Researcher: What surface does this nanobody cover? Its target is a helix-turn-helix transcriptional regulator from Actinomycetes, possibly just one domain of it.

Target sequence: MPHASPLERALAERLGLTLRTLREERGLTQEVVAQRSDISRQHLQLLEAGIARRQSREPSNPRIGTLVALAGTLGVPVAQLVDDVFGRQAG

Starting nanobody: QVQLVESGGGLVQAGGSLRLSCAASGFTISDFSTYWYRQAPGKEREWVAAIAKGTDFARYADSVKGRFTISRDNAKNTVYLQMNSLKPEDTAVYYCNVESADGSGDDYDYWGQGTQVTVSA

A model of the two together, with the target as the first chain:
Amino acid sequence: MPHASPLERALAERLGLTLRTLREERGLTQEVVAQRSDISRQHLQLLEAGIARRQSREPSNPRIGTLVALAGTLGVPVAQLVDDVFGRQAG
Amino acid sequence: QVQLVESGGGLVQAGGSLRLSCAASGFTISDFSTYWYRQAPGKEREWVAAIAKGTDFARYADSVKGRFTISRDNAKNTVYLQMNSLKPEDTAVYYCNVESADGSGDDYDYWGQGTQVTVSA
């Protein structure tokens, strides 16, 4: 498989940090956020770490539906989540 | 042995500044996202600032935005928290930690003894 670009890794890392810090600011556990977003706790752990799979460590690339669910659970507009993480390169 | 050591705390008057250090040994700090937390007496520990692994992307709690800056010096294997315009409510013990690179949540999730910051009115 081709290696992910440095930009793809950077975006996955930014998303992971953003998700973790929003969750922690609200005092929520990974279990609660994952349950409310209809994803596994392991999937949320990987997203917060910025990776899709533990062994290969390729960058995460969640579906739009997953982002919408997480944004809803975390109480932020999904557009803001996307802009904070992915819009920076549009500059 | 993997270790994180916080330093740089002290007593300062309101309006003053301090620079906290989170020095890593036994691993490369830029391979991990680094988080600063603080805990005041009788209160729950709260997240303050974070910097993403591999980049300079940083996030801040609302209570410190515009006053605190997190940064990383890879040559010194150290993450810093520059605290400006300090307020008495910033008084707390400050801790750094790193999140596990594999998402397990426990391999590198260390809490040191912290560094005390006291801001007098």

Modeller: It covers the face of a target helix running from Ala10 to Glu25, where hydrophobic Leu17 sits among charged and polar side chains, and reaches a neighbouring stretch from Gln45 to Arg57. Numbering is sequential along each chain, with no antibody scheme. The structures and all effects on binding come from prediction, so they are presumably sensible guesses, but none is measured.

Researcher: The starting design is our baseline until something beats it. What does binder Ala50 to Ile, in CDR2, do?

Modeller: It comes out far behind in the prediction. Ala50 rests against target Leu17, and with isoleucine the nanobody has no reliable placement. Although both side chains are hydrophobic, there is probably too little room for the larger, branched one.

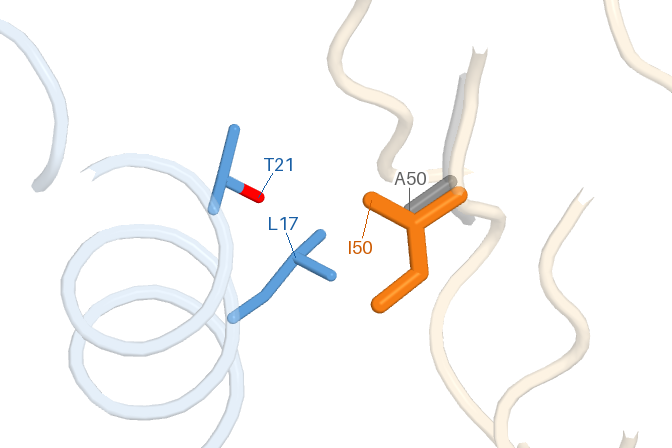
Binder Ala50 to Ile beside target Leu17 and Thr21, with the old side chain gray, the new one orange and target residues blue. Dashes in these pictures mark polar contacts in a single prediction; some don't hold up in repeat predictions, and the text doesn't count them.

Researcher: And binder Asp102 to Tyr, in CDR3?

Modeller: Predicted binding is about the same, so the baseline stays. Asp102 makes a backbone hydrogen bond with target Arg54, which tyrosine only grazes. Elsewhere, binder Asp107 gains a hydrogen bond to target Gln45, while binder Lys53 loses its salt bridge to target Glu13. The gain may offset the losses.

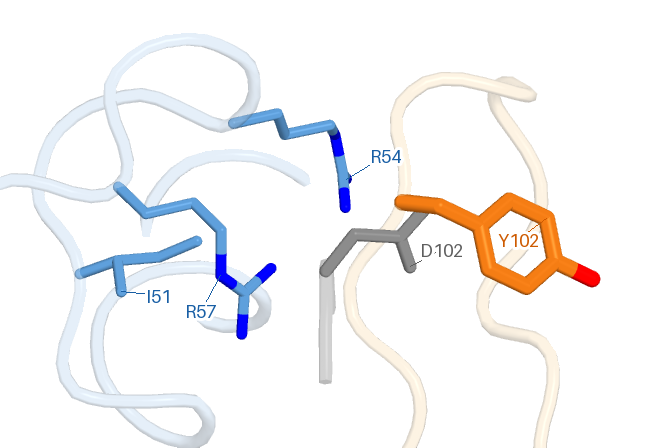
Binder Asp102 to Tyr, with target Ile51, Arg54 and Arg57.

Researcher: What about a step across all three binder loops: Tyr35 to His, Ile51 to Val, Lys53 to Leu and Ser104 to Lys?

Modeller: That is a far poorer predicted binder. Tyr35 lies against target Leu17, Arg20 and Thr21, whereas histidine holds only Arg20, adding a hydrogen bond to it. Leu53 still touches target Glu13 but lacks lysine's salt bridge there and its hydrogen bond to the backbone of target Ala49. Lys104 gives up a backbone hydrogen bond to target Gln45, and binder position 51 stays marginal. Any of these losses could contribute.

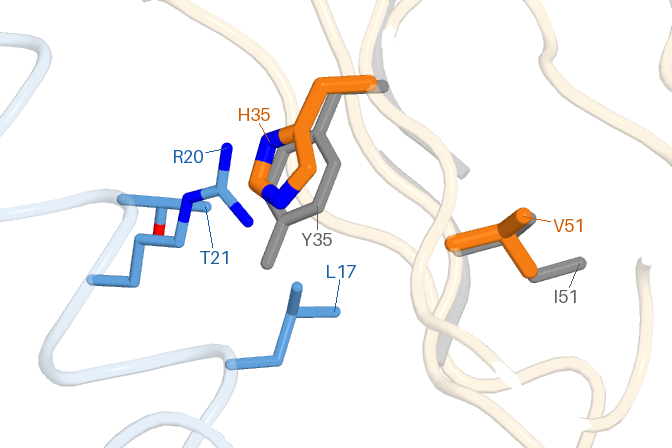
Binder Tyr35 to His and Ile51 to Val, with target Leu17, Arg20 and Thr21.

Researcher: How does binder Ala52 to Pro, in CDR2, fare?

Modeller: It is predicted to bind much more weakly. Ala52 also sits against target Leu17, and the proline variant finds no convincing position on the target. Proline adds bulk, restricts the backbone and removes an amide hydrogen, any of which might spoil a close fit.

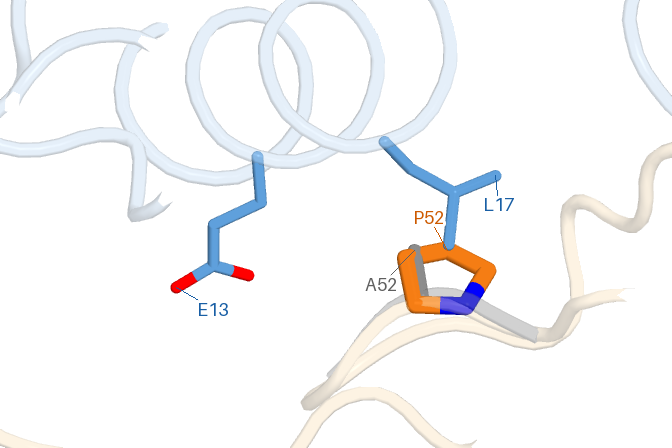
Binder Ala52 to Pro, with target Glu13 and Leu17.

Researcher: What happens with binder Ser33 to Asp, in CDR1?

Modeller: It comes out behind in the prediction. Serine only brushes target Leu17, while aspartate presses against it, and binder Tyr35 loses contact with target Thr21. A carboxylate beside leucine probably sheds water without gaining a polar partner, so closer contact need not help.

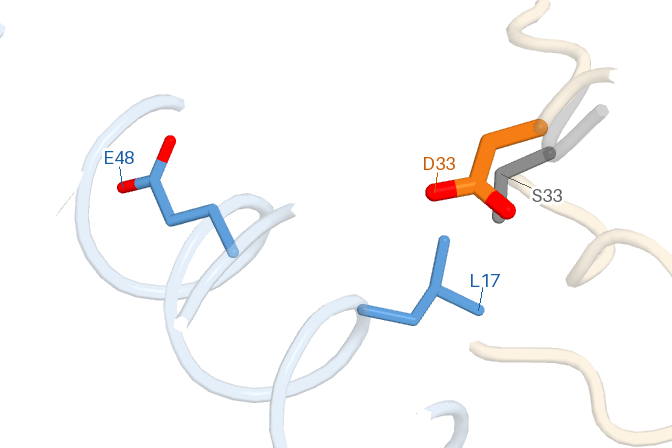
Binder Ser33 to Asp, with target Leu17 and Glu48.

Researcher: Suppose the binder takes Lys53 to Tyr and Phe57 to Ser in CDR2, with Ala101 to Glu and Ser104 to Tyr in CDR3.

Modeller: The combination falls far behind in the prediction, with no dependable arrangement of the complex. It removes the lysine charge facing target Glu13 and the aromatic ring covering target Arg14 and Leu17. It also alters residues whose backbones bond to target Arg57 and Gln45. The individual effects cannot be separated.

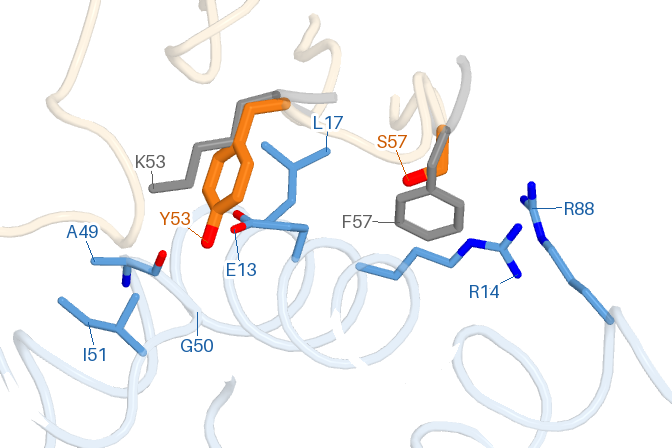
Binder Lys53 to Tyr and Phe57 to Ser, overlaid on the baseline pose, with target residues including Glu13, Arg14, Leu17 and Ala49.

Researcher: And binder Ala52 to Glu, Thr55 to Pro and Phe57 to Asn in CDR2, plus Asp102 to Gln in CDR3?

Modeller: This is a much poorer predicted binder. In the baseline those CDR2 residues cover target Ala10, Arg14 and Leu17, and the Asp102 backbone bonds to target Arg54. The variant's placement is too uncertain to read. Polar groups around Leu17 are a plausible cause, though proline could also distort the loop.

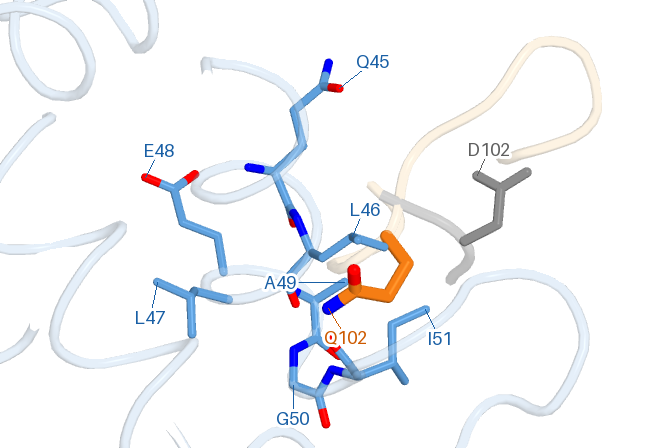
Binder Asp102 to Gln, overlaid on the baseline pose, with target Gln45 through Ile51.

Researcher: What does binder Thr55 to Ile do alone?

Modeller: It is predicted to bind more tightly and becomes the baseline. Threonine contacts target Ala10, while isoleucine reaches target Glu13 and Arg14 as well. Charged residues have hydrocarbon stems, and the larger nonpolar side chain probably benefits from lying along them. Binder Tyr35 loses target Thr21 here too, so that loss alone is unlikely to explain the Asp33 result.

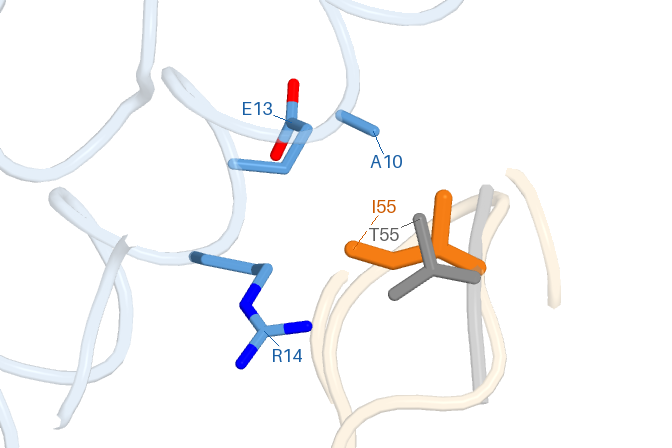
Binder Thr55 to Ile, with target Ala10, Glu13 and Arg14.

Researcher: With Ile55 carried forward, what about binder Ala52 to Arg?

Modeller: The prediction puts it far behind. Arginine trades alanine's contact with target Leu17 for contacts with target Glu13 and Arg14, including a salt bridge to Glu13. Meanwhile binder Lys53 loses its bond to the target Ala49 backbone, binder Ile55 leaves target Ala10, and binder Trp47 leaves target Glu24. Accommodating the long side chain seems to disturb more than the salt bridge repays.

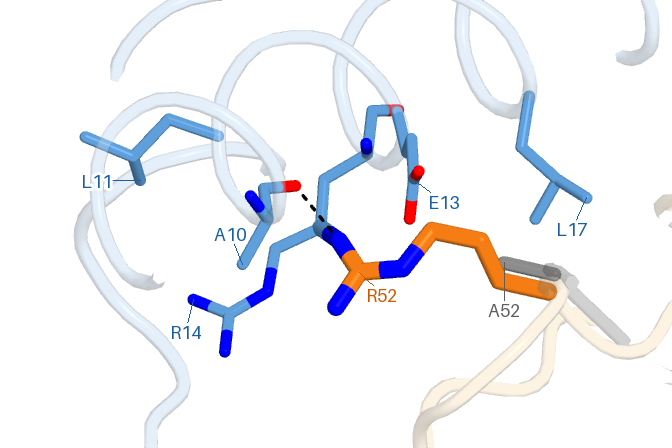
Binder Ala52 to Arg, with target Ala10, Leu11, Glu13, Arg14 and Leu17.

Researcher: And binder Arg59 to Ile, in CDR2?

Modeller: It is predicted to bind far more weakly. Arg59 lies across target Leu17, Thr18 and Thr21, hydrogen bonds to Thr21 and forms a salt bridge with target Asp84. Isoleucine can supply neither polar interaction, which may be why the variant has no well-defined position.

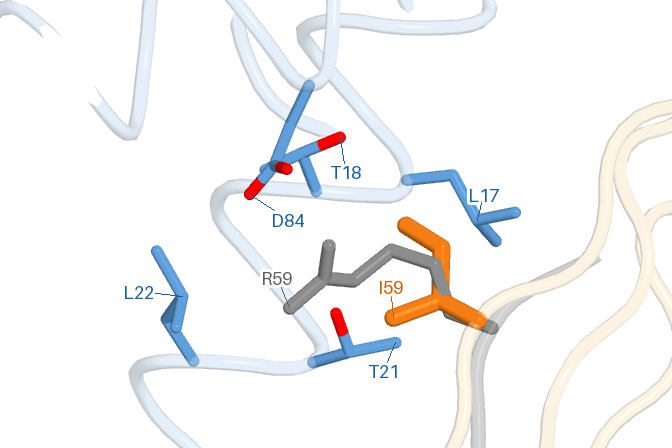
Binder Arg59 to Ile, with target Leu17, Thr18, Thr21, Leu22 and Asp84.

Researcher: How about a step within the binder's CDR3: Ser100 to Gly, Ala101 to Val, Asp102 to Gly and Tyr108 to Ile?

Modeller: It comes out ahead in the prediction, and all four replacements join the baseline. Val101 keeps the backbone hydrogen bond to target Arg57 and adds hydrophobic contact with target Ile51. The backbone at binder position 102 switches from target Arg54 to Arg57. Binder positions 100 and 108 have no consistent contact before or after.

The nanobody also shifts on the target. Its Glu99 gains a salt bridge to target Arg20, its Gly105 backbone bonds to target Arg54, and its Asp107 takes over from Ser104 in bonding to target Gln45. The glycines may let the loop settle differently, but no single replacement can take the credit.

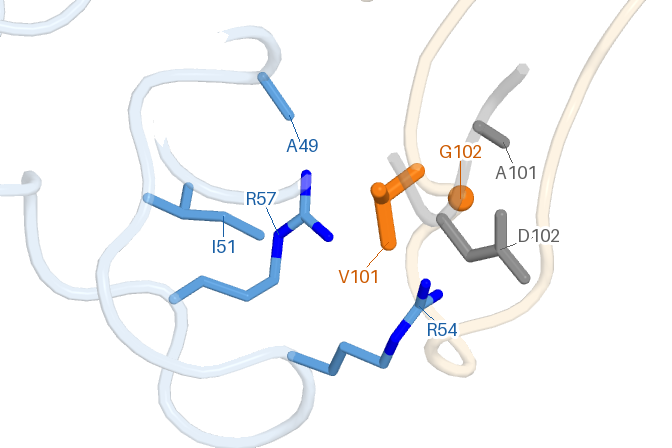
Binder Ala101 to Val and Asp102 to Gly, with target Ala49, Ile51, Arg54 and Arg57.

Researcher: From there, what about binder Ala50 to Thr, Ile51 to Val, Ala52 to Leu and Phe57 to Val, all in CDR2?

Modeller: The result is a far poorer predicted binder, with no trustworthy placement. Binder Ala50, Ala52 and Phe57 surround target Leu17, which binder Ile51 only skims. Enlarging the alanines while shrinking the phenylalanine probably ruins the shape that receives the leucine, though this step isolates none of them.

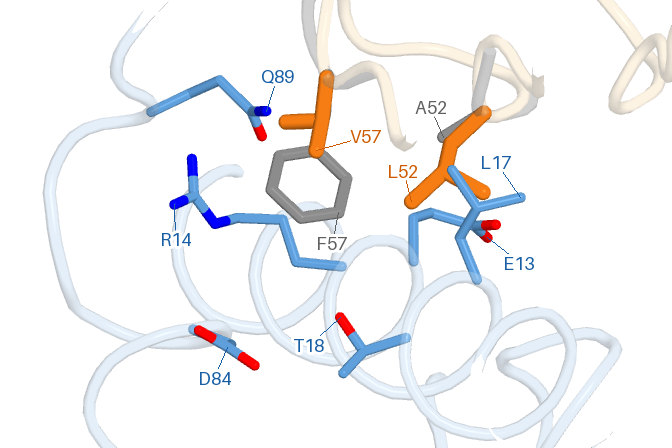
Binder Phe57 to Val and Ala52 to Leu, overlaid on the baseline pose, with target residues including Glu13, Arg14, Leu17 and Thr18.

Researcher: What does binder Arg59 to Ile do on the current baseline?

Modeller: Again it comes out far behind in the prediction. This time the contacts are readable: isoleucine still lies against target Leu17, Thr18 and Thr21, but the hydrogen bond to Thr21 and the salt bridge to target Asp84 are gone. Binder Trp47 also loses target Glu24. This suggests that arginine's charged tip matters and nonpolar contact cannot stand in for it.

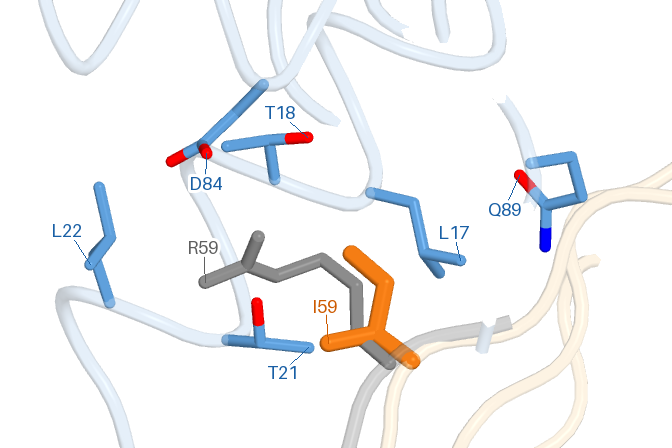
Binder Arg59 to Ile, with target Leu17, Thr18, Thr21, Leu22, Asp84 and Gln89.

Researcher: And binder Glu99 to Ser, in CDR3?

Modeller: It comes out about level in the prediction, so Glu99 stays. The salt bridge to target Arg20 becomes a hydrogen bond, and binder Tyr35 also bonds to that arginine. Binder Val101 leaves target Ile51 and Arg57 to rest against target Gln45 and Ala49. These new contacts may compensate for the lost ones.

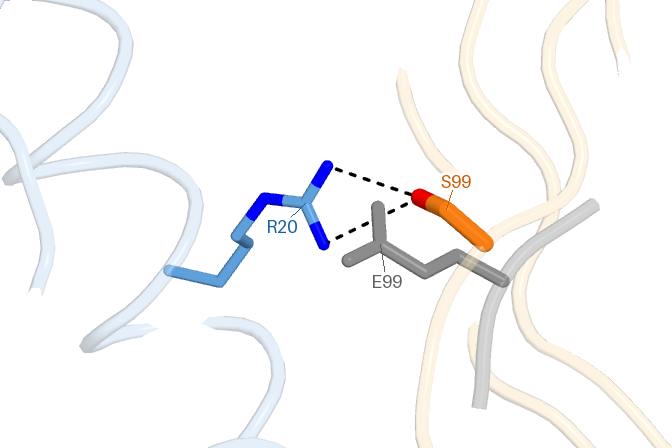
Binder Glu99 to Ser, with target Arg20.

Researcher: What about binder Asp106 to Glu, in the same loop?

Modeller: Predicted binding is essentially unchanged, and the replacement is not kept. Either residue makes only glancing contact with target Arg54, so lengthening the side chain at the same charge apparently offers little.

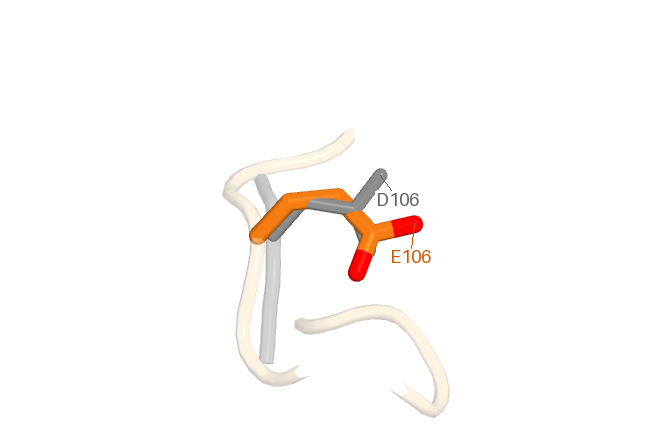
Binder Asp106 to Glu, with no target residue near enough to be drawn.

Researcher: How does binder Ala58 to Thr, in CDR2, fare?

Modeller: It is about as good a predicted binder, and the baseline stands. Both residues just brush target Leu17, and threonine also grazes target Gln89. This position seems peripheral despite lying between binder Phe57 and Arg59.

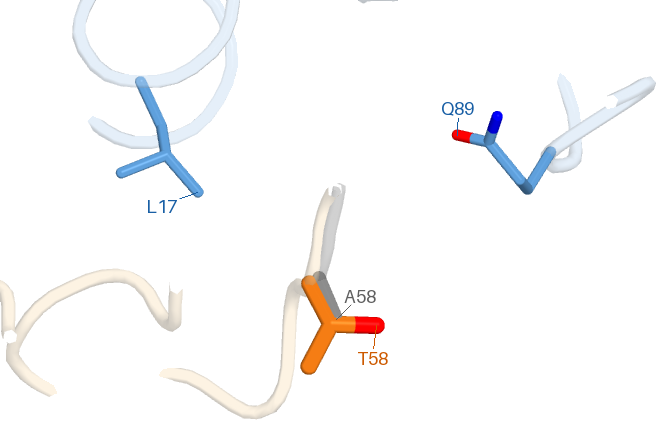
Binder Ala58 to Thr, with target Leu17 and Gln89.

Researcher: And binder Ile51 to Leu, Ala52 to Leu and Phe57 to Met in CDR2, with Val101 to Leu in CDR3?

Modeller: That variant is predicted to bind much more weakly and cannot be placed with any certainty. It alters the residues around target Leu17 and the valine against target Ile51, while keeping them all hydrophobic. Crowding at binder position 52 would fit the earlier steps, but the other replacements may contribute.

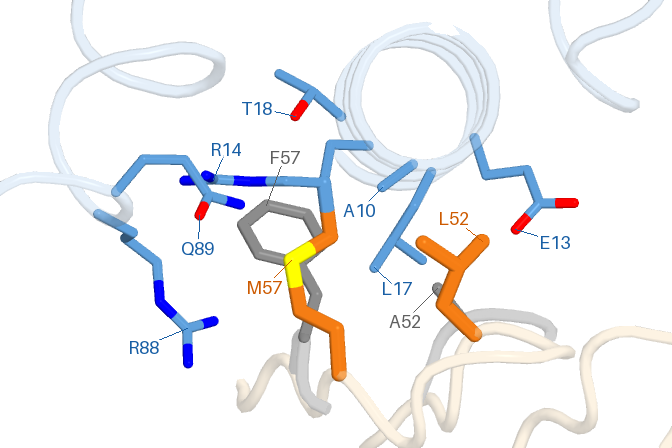
Binder Phe57 to Met and Ala52 to Leu, with target residues including Ala10, Glu13, Arg14, Leu17 and Thr18.

Researcher: Which design is best overall?

Modeller: The one carrying Thr55 to Ile, Ser100 to Gly, Ala101 to Val, Asp102 to Gly and Tyr108 to Ile. It is a far better predicted binder than the start, and its interface is modelled with confidence.

Final nanobody: QVQLVESGGGLVQAGGSLRLSCAASGFTISDFSTYWYRQAPGKEREWVAAIAKGIDFARYADSVKGRFTISRDNAKNTVYLQMNSLKPEDTAVYYCNVEGVGGSGDDIDYWGQGTQVTVSA

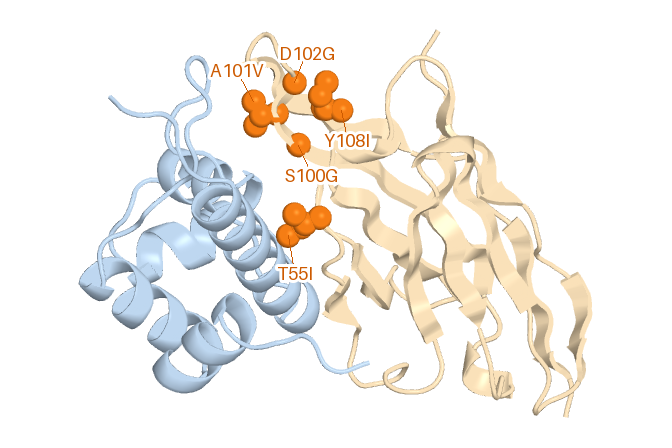
The whole final complex, with the target pale blue, the binder pale orange and side chains that differ from the start as orange spheres.

Researcher: So what does this target want from a binder?

Modeller: The predictions favor a close fit around target Leu17, with alanines at binder positions 50 and 52. Aromatic Tyr35 and Phe57 complete that fit, although they change only in combined steps. Binder Arg59 is favored for reaching target Thr21 and Asp84, and nonpolar Ile55 for covering target Ala10 and Glu13, alongside binder Lys53. The framework's Tyr37 and Trp47 cover the helix from target Arg20 to Glu25, but no step tests them.

In CDR3, the favored combination has valine at 101, flanking glycines and isoleucine at 108, with backbone hydrogen bonds to target Arg54 and Arg57. Binder positions 58, 99 and 106 tolerate the replacements tried. The predictions argue against enlarging binder Ala50 or Ala52, placing a carboxylate against target Leu17, or trading the charged tip of binder Arg59 for hydrophobic contact alone.